# Stepwise mutation of a nanobody against FliS

The target was the bacterial flagellar secretion chaperone FliS.

Target sequence: MNQYGAKAYHKTSVETASKEKILLMLYEACIRNLKRCKLAMEQKNYAEKGMALGKAQDIINELSNSLNHEVGGDLSRQLEALYLHMFQTTTKANMDNDPTKIEHCIKLLETLYDGWKVAVAQIKPDAAKGIK

Starting nanobody, numbered sequentially along the chain: QVQLQESGGGLVQAGGSLRLSCAASGTIGSIFSSGWYRQAPGKEREFVATIILDDVTLYADSVKGRFTISRDNAKNTVYLQMNSLKPEDTAVYYCAVILSRSLGYDYWGQGTQVTVSS

Folding the sequences together gives this model.
């Protein structure tokens, strides 16, 4: 059974052999770069802050641009709104050098990532269908 | 297993106010979004409002400025404050929830009737 949530993304933008795997990898990379950004802010390493934030925001834009609203229903619209919120919040965090706003976005992404991990695990071949 | 129970519907005169509640119970875990939809007789169900991870609220254009969605995490309850009600707001209002562990799957309540008389 395919997880309904993964259908919120365009097949051609995330798809190949495993669009679910690619989605999880994007989340992991986004979280990693936001953690790098937070640490750089705390260390006053502004060159590293800018580079890590730029990579994280590029991933947020990719996640948003990959949404398929024709099949994603309410979830895809809700994700789009949440991604815009994160982009705006991280931009404000950068302007203010505020690592607490970065941490907030890390927690939002970790919540989504945990949800996607469960959803991906549930699209494994149905044990009832494959039981001999 | 998740159960949603709406309450607070009823009959009200145009210009009046109602507050809807939707209490979630069962094995809930973390809630990604809570929202309200409505269906008038002979019409398709339409989006009204949603709150996402307590950070982002979305409203249908027809209710912006009149309706406010909010959530009490301790009670797993979402509220819809409906002010300046119009006859065209008459509908069955449904609560819908998406859990973080099952993104893309909506849980629905049974609905509560709101009737706005002119």
């Amino acid at each position: 059974m395919n997880q309904y949530g993964a259908k919120a993304y365009h097949k051609t933008s995330v798809e190949t052999a495993s669009k679910e795997k690619i989605l999880l990898m994007l989340y992991e990379a986004c979280i990693r770069n936001l953690k790098r950004c937070k640490l750089a802010m705390e260390q006053k390493n502004y060159a590293e802050k800018g580079m890590a934030l730029g990579k994280a925001q590029d991933i947020i834009n990719e996640l948003s641009n990959s949404l398929n609203h024709e099949v994603g229903g309410d979830l895809s619209r809700q994700l789009e709104a949440l991604y815009l919120h994160m982009f705006q919040t991280t931009t404000k965090a950068n302007m203010d050098n505020d690592p607490t706003k970065i941490e907030h976005c890390i927690k939002l992404l970790e919540t989504l990532y945990d949800g996607w991990k469960v959803a991906v695990a549930q699209i494994k071949p149905d044990a009832a269908k494959g039981i001999k | 297993q998740v159960q949603l129970q709406e309450s607070g519907g009823g009959l009200v005169q145009a210009g009046g106010s109602l507050r809807l509640s939707c209490a979630a119970s069962g094995t809930i875990g973390s809630i990604f979004s809570s929202g309200w939809y409505r269906q008038a007789p002979g019409k398709e169900r339409e989006f009204v409002a949603t709150i996402i991870l307590d950070d982002v609220t979305l409203y249908a254009d027809s209710v912006k400025g009149r309706f406010t969605i909010s959530r009490d995490n301790a009670k797993n309850t979402v509220y819809l404050q409906m002010n300046s009600l119009k006859p065209e707001d008459t509908a069955v209002y449904y609560c819908a929830v998406i859990l973080s562990r099952s993104l893309g799957y909506d849980y629905w309540g049974q609905g509560t009737q709101v009737t706005v008389s002119s």

All structures and outcomes below come from computational prediction, and none was measured.

## Step 1. D55I+L58N

Both mutations lay in the nanobody's CDR2, where D55 contacted FliS H85 and hydrogen-bonded to FliS H104, and L58 rested against FliS A81. The pair was predicted to be deleterious, and the starting design remained the current lead. No reliable pose was obtained. Losing the hydrogen bond or the nonpolar contact could each have been responsible.

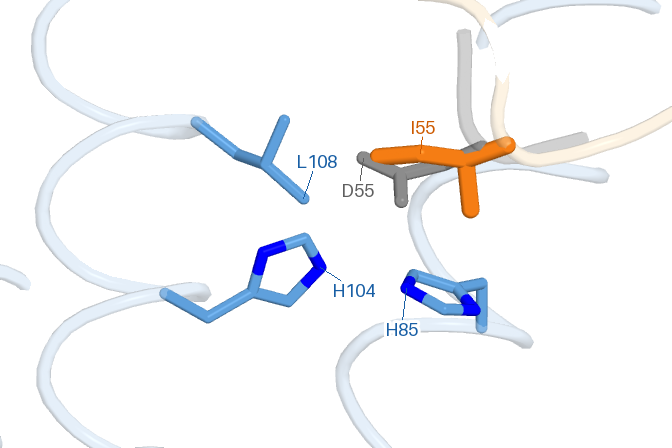
D55I near FliS H85, H104 and L108, with the old side chain in gray, the new one in orange and target residues in blue. In every panel, a dashed line is a polar contact in that particular model; the discussion ignores those that don't recur across predictions.

## Step 2. L103Y

In CDR3, L103 lay against FliS L75, G115 and W116. The tyrosine variant ranked lower and was discarded. It could not be placed with confidence, but a rigid ring with a polar tip may fit poorly in a nonpolar site that accommodates leucine.

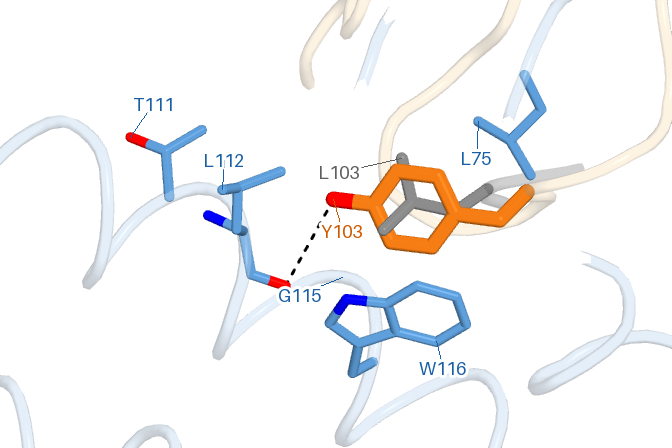
L103Y with FliS L75, T111, L112, G115 and W116.

## Step 3. I98L+S100T

These CDR3 residues only grazed FliS, I98 at L75 and Q78, and S100 at T111 and G115. The mutations were predicted to be neutral and were not kept. L98 made fuller contact with FliS L75, and nanobody D55 gained a hydrogen bond to FliS H85, while T100 remained peripheral. Such conservative replacements probably buried little extra surface.

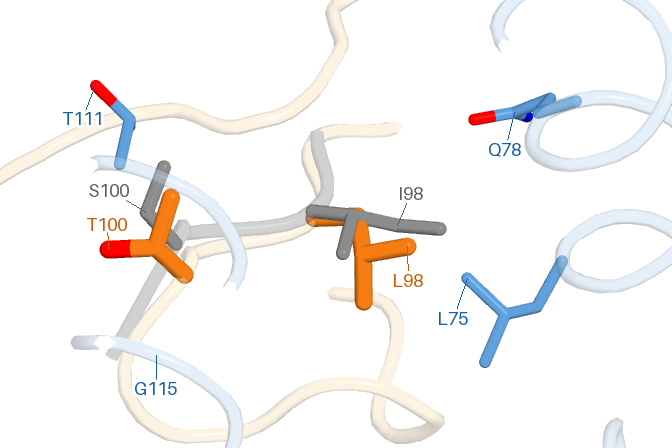
I98L+S100T with FliS L75, Q78, T111 and G115.

## Step 4. S100L+R101Y

Nanobody S100 had marginal contact with FliS T111 and G115, as did its neighbor R101 with FliS G115 and V118. This variant ranked higher and became the current lead. L100 and Y101 now sat firmly against those same residues. Nanobody I98 also closed on FliS L75, while F32 lost FliS L82. Glycine leaves a helix face exposed, and the two bulky, largely nonpolar side chains plausibly covered that patch better.

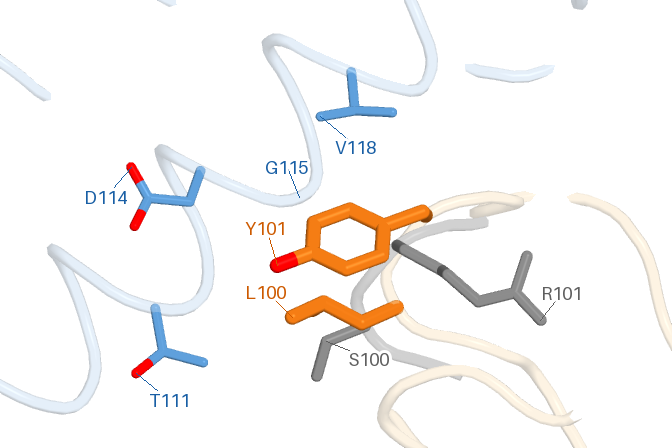
S100L+R101Y with FliS T111, D114, G115 and V118.

## Step 5. T50V+L53T

Within CDR2, T50 touched FliS Q78 and L53 touched FliS L108. The combination was predicted to be strongly deleterious, so the current lead stood. The model gave no dependable pose. One mutation removed a hydroxyl beside a glutamine and the other shortened a hydrophobic side chain beside a leucine; their effects could not be separated.

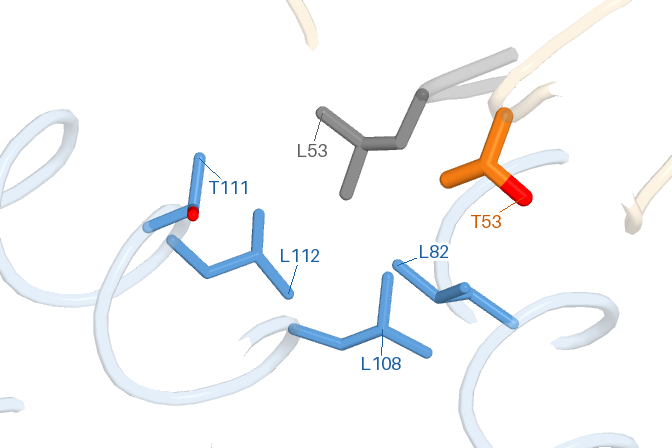
L53T overlaid on the earlier design's pose, with FliS L82, L108, T111 and L112.

## Step 6. I98R+D106E

Nanobody I98 contacted FliS L75, and nanobody D106 lay near the similarly charged FliS D74. Together the mutations were predicted to be beneficial, and both were carried forward. R98 retained the L75 contact and formed a salt bridge with D74, while E106 remained close to that acid. Nanobody Y101 additionally reached FliS D114. Arginine may suit this spot by combining an aliphatic stem with a positive tip, although neither mutation was tested alone.

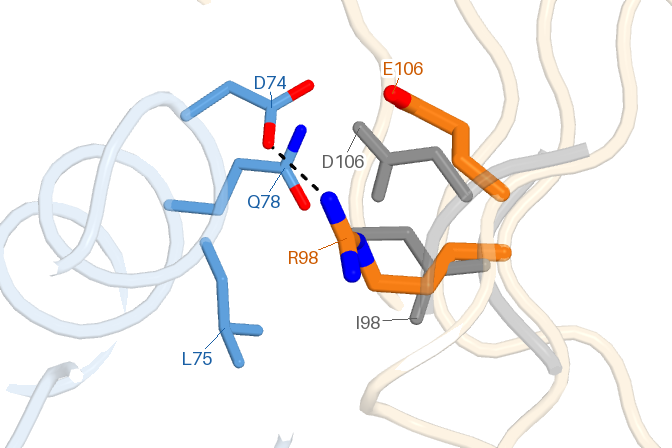
I98R+D106E with FliS D74, L75 and Q78.

## Step 7. Y101S

The CDR3 residue Y101 covered FliS D114, G115 and V118. With serine in its place the design ranked lower, and tyrosine was retained. S101 merely brushed FliS V118 and Q122. Because the starting arginine had also made little contact, the broad ring, rather than length alone, appeared to be what this surface favored.

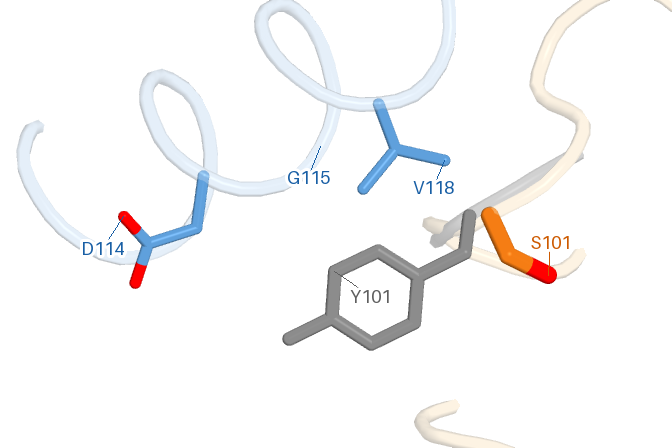
Y101S with FliS D114, G115 and V118.

## Step 8. F32T+I52F

F32 in CDR1 lay against FliS L75 and L112, and I52 in CDR2 against FliS Q78. The variant ranked far below the current lead and was dropped. Its binding mode was unresolved. Threonine may have left a gap among the target's leucines, or phenylalanine may have crowded position 52.

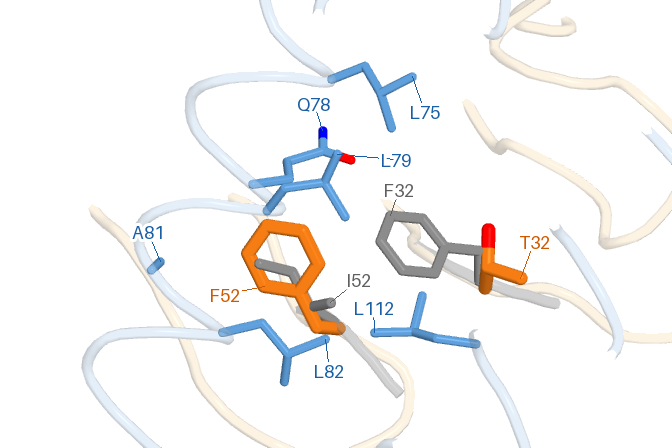
F32T+I52F overlaid on the earlier design's pose, with FliS L75, Q78, L79, A81, L82 and L112.

## Step 9. G104L

G104 in CDR3 made only glancing contact with FliS D126 and A127. Leucine was predicted to be beneficial, giving a new current lead. L104 settled against FliS W116, and nanobody F32 exchanged its contact with FliS L75 for one with L82. The gain may have come from added hydrophobic surface or from a less flexible loop.

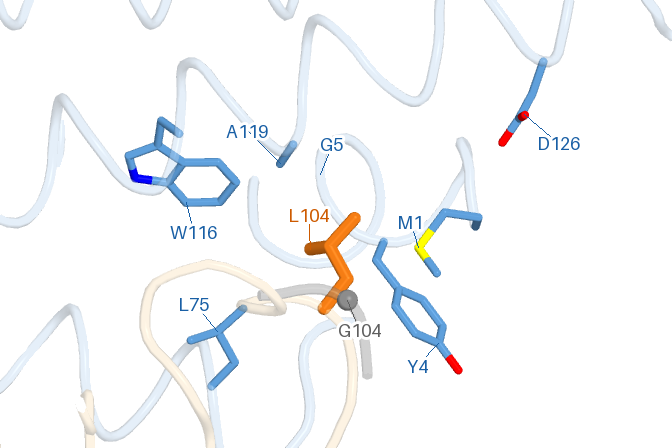
G104L with FliS M1, Y4, G5, L75, W116, A119 and D126.

## Step 10. L104Y

The newly introduced nanobody L104 was in contact with FliS W116. Tyrosine left the ranking essentially unchanged, and leucine stayed. Y104 kept W116 and extended to FliS L75 and A119, but the salt bridge between nanobody R98 and FliS D74 disappeared. These changes may have offset each other, or the position may simply tolerate different bulky residues.

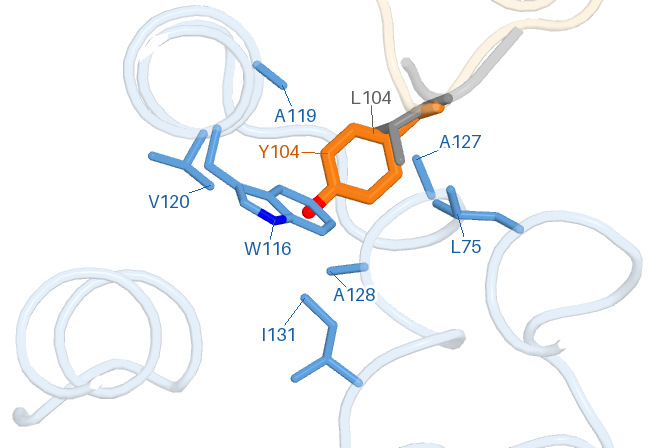
L104Y with FliS L75, W116, A119, V120, A127, A128 and I131.

## Step 11. I52T

I52 in CDR2 rested against FliS Q78. Threonine was predicted to be neutral and was not adopted. T52 contacted FliS L82 instead. Nanobody F32 gained FliS L75 and Q78, and L53 gained FliS L82, whereas D55 lost its interactions with FliS H85 and framework F47 lost FliS R77. A smaller branched residue apparently redistributed contacts without net effect.

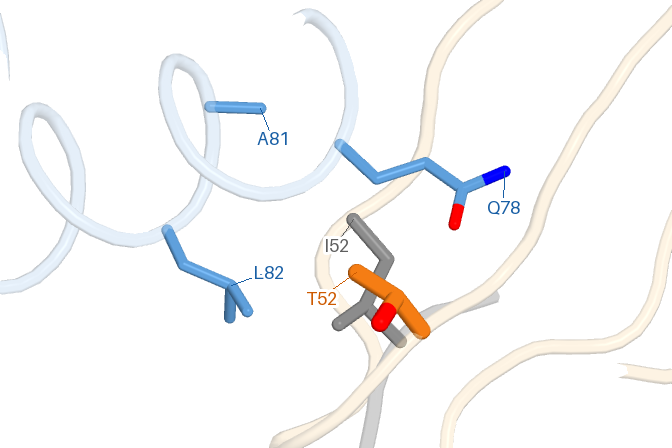
I52T with FliS Q78, A81 and L82.

## Step 12. L53E+L104M

Nanobody L53 touched FliS L108, and nanobody L104 touched FliS W116. A strongly deleterious effect was predicted, and neither mutation was kept. E53 stayed against L108, while M104 left W116 for FliS L75, D126 and A127. Nanobody D55 gained FliS L108, and F47 lost FliS R77. Placing a carboxylate against a leucine was a likely cost, since position 104 had already accepted different large residues, but methionine may have contributed.

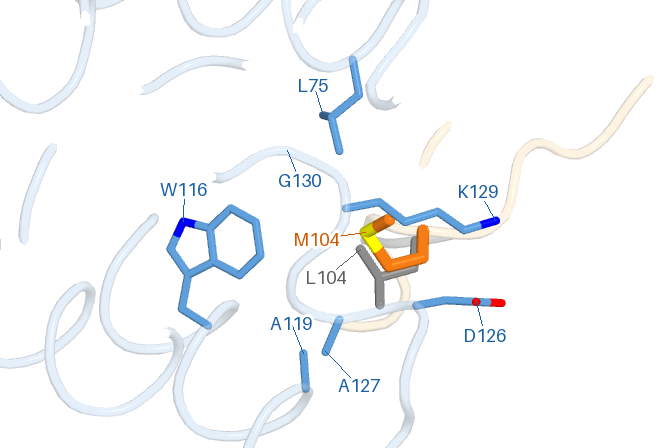
L104M with FliS L75, W116, A119, D126, A127, K129 and G130.

## Step 13. L100N

L100 in CDR3 lay across FliS T111 and G115. The asparagine variant ranked lower, leaving the current lead in place. N100 hydrogen-bonded to the T111 backbone in place of the leucine's packing. Nanobody L104 lost FliS W116, and F32 regained FliS L75. The new bond seemingly did not replace the nonpolar coverage, consistent with the marginal contacts of serine and threonine here.

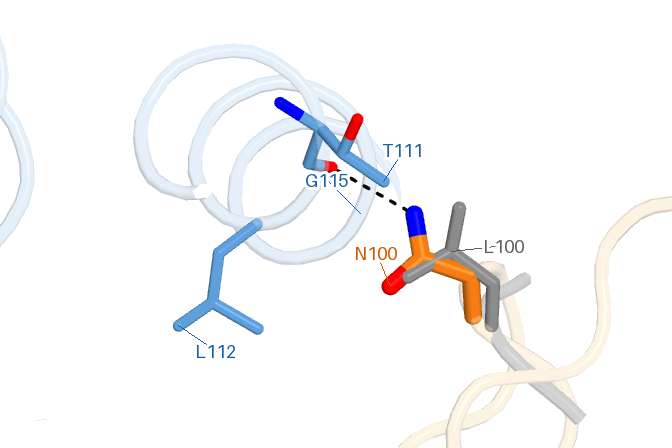
L100N with FliS T111, L112 and G115.

## Step 14. L53F

L53 in CDR2 contacted FliS L108. Phenylalanine was predicted to be beneficial, and this variant took over as the current lead. F53 spanned FliS L82, L108 and T111. Nanobody I52 gained FliS L82 and D55 gained FliS L108, although V56 lost FliS A81 and L104 lost FliS W116. The larger ring probably filled the hydrophobic space between helices, which would also explain why variants with threonine or glutamate here fared poorly.

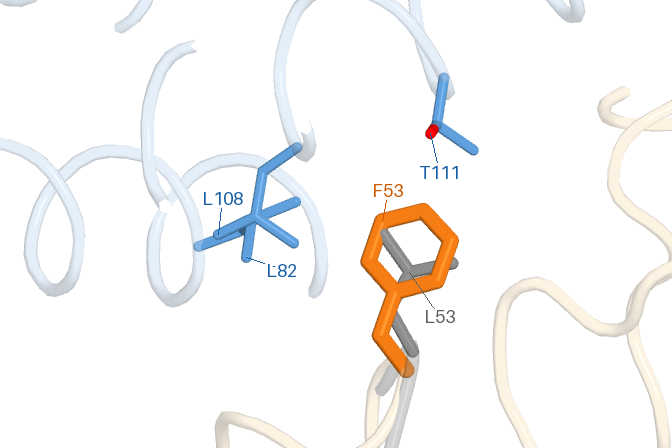
L53F with FliS L82, L108 and T111.

## Step 15. F32P+R98K

Nanobody F32 sat among FliS L75, L79, L82 and L112. Nanobody R98 touched FliS L75 but no longer formed the salt bridge with D74. The double mutant ranked much lower and was set aside. No trustworthy pose emerged. Since lysine preserves the charge, suspicion fell on proline, which removed the ring and could distort CDR1. As in step 8, however, the F32 mutation was not isolated.

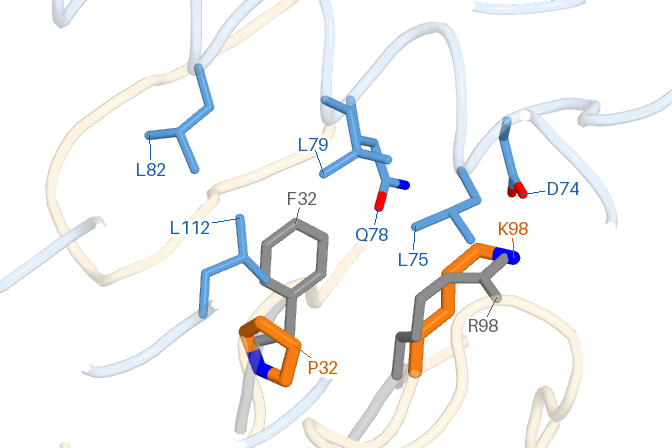
F32P+R98K overlaid on the earlier design's pose, with FliS D74, L75, Q78, L79, L82 and L112.

## Step 16. F53E+R98Y

Nanobody F53 bridged FliS L82, L108 and T111, while nanobody R98 lay against FliS L75. This pair was predicted to be strongly deleterious and was not retained. E53 only skimmed L108 and T111. Y98 contacted FliS D74, L75 and Q78 and hydrogen-bonded to the L75 backbone. Replacing hydrophobic packing with an acid at 53 plausibly outweighed these additions, though losing the positive charge at 98 may also have mattered.

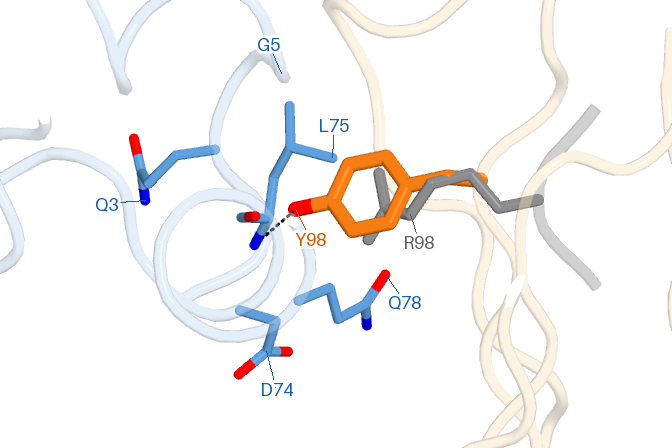
R98Y with FliS Q3, G5, D74, L75 and Q78.

## Final design and target preferences

The best design was that of step 14, carrying L53F+I98R+S100L+R101Y+G104L+D106E. It ranked far higher than the starting nanobody, and its interface was predicted with confidence.

Final sequence: QVQLQESGGGLVQAGGSLRLSCAASGTIGSIFSSGWYRQAPGKEREFVATIIFDDVTLYADSVKGRFTISRDNAKNTVYLQMNSLKPEDTAVYYCAVRLLYSLLYEYWGQGTQVTVSS

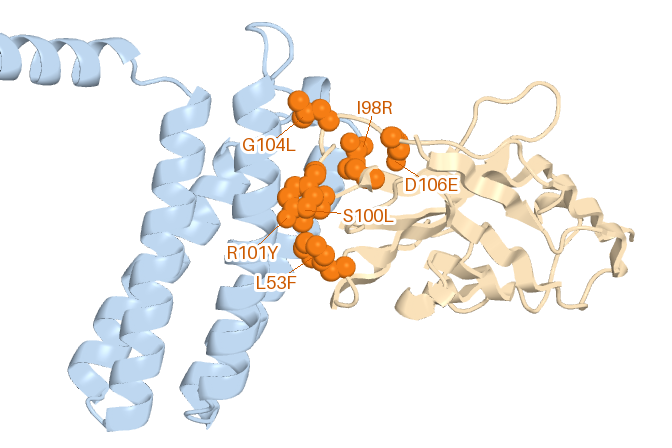
The final complex, with FliS in pale blue, the nanobody in pale orange and side chains that differ from the start as orange spheres.

The predictions favored broad nonpolar coverage of the FliS helices. At the center, nanobody F32 met FliS L75, L79, L82 and L112, and F53 met FliS L82, L108 and T111; aromatic rings appeared to suit both positions. Around FliS G115, the preferred nanobody residues were leucine at 100, tyrosine at 101 and leucine at 103. At 104, leucine ranked above glycine and level with tyrosine, but its final partner was FliS I123 rather than W116, so no single contact explained the preference.

Polar interactions bordered this core. Nanobody S33, Y37 and D55 hydrogen-bonded to FliS Q78, D74 and H104, respectively, though their individual contributions were not tested. Arginine at nanobody position 98 was favored together with E106, but its salt bridge did not persist, and E106 still lay near the like charge of FliS D74.

The predictions argued against asparagine at 100, serine at 101 and tyrosine at 103 and, on the less direct evidence of paired mutations, against removing the F32 ring or placing polar or acidic residues at 53. Extra contacts or a new hydrogen bond did not by themselves ensure a higher rank.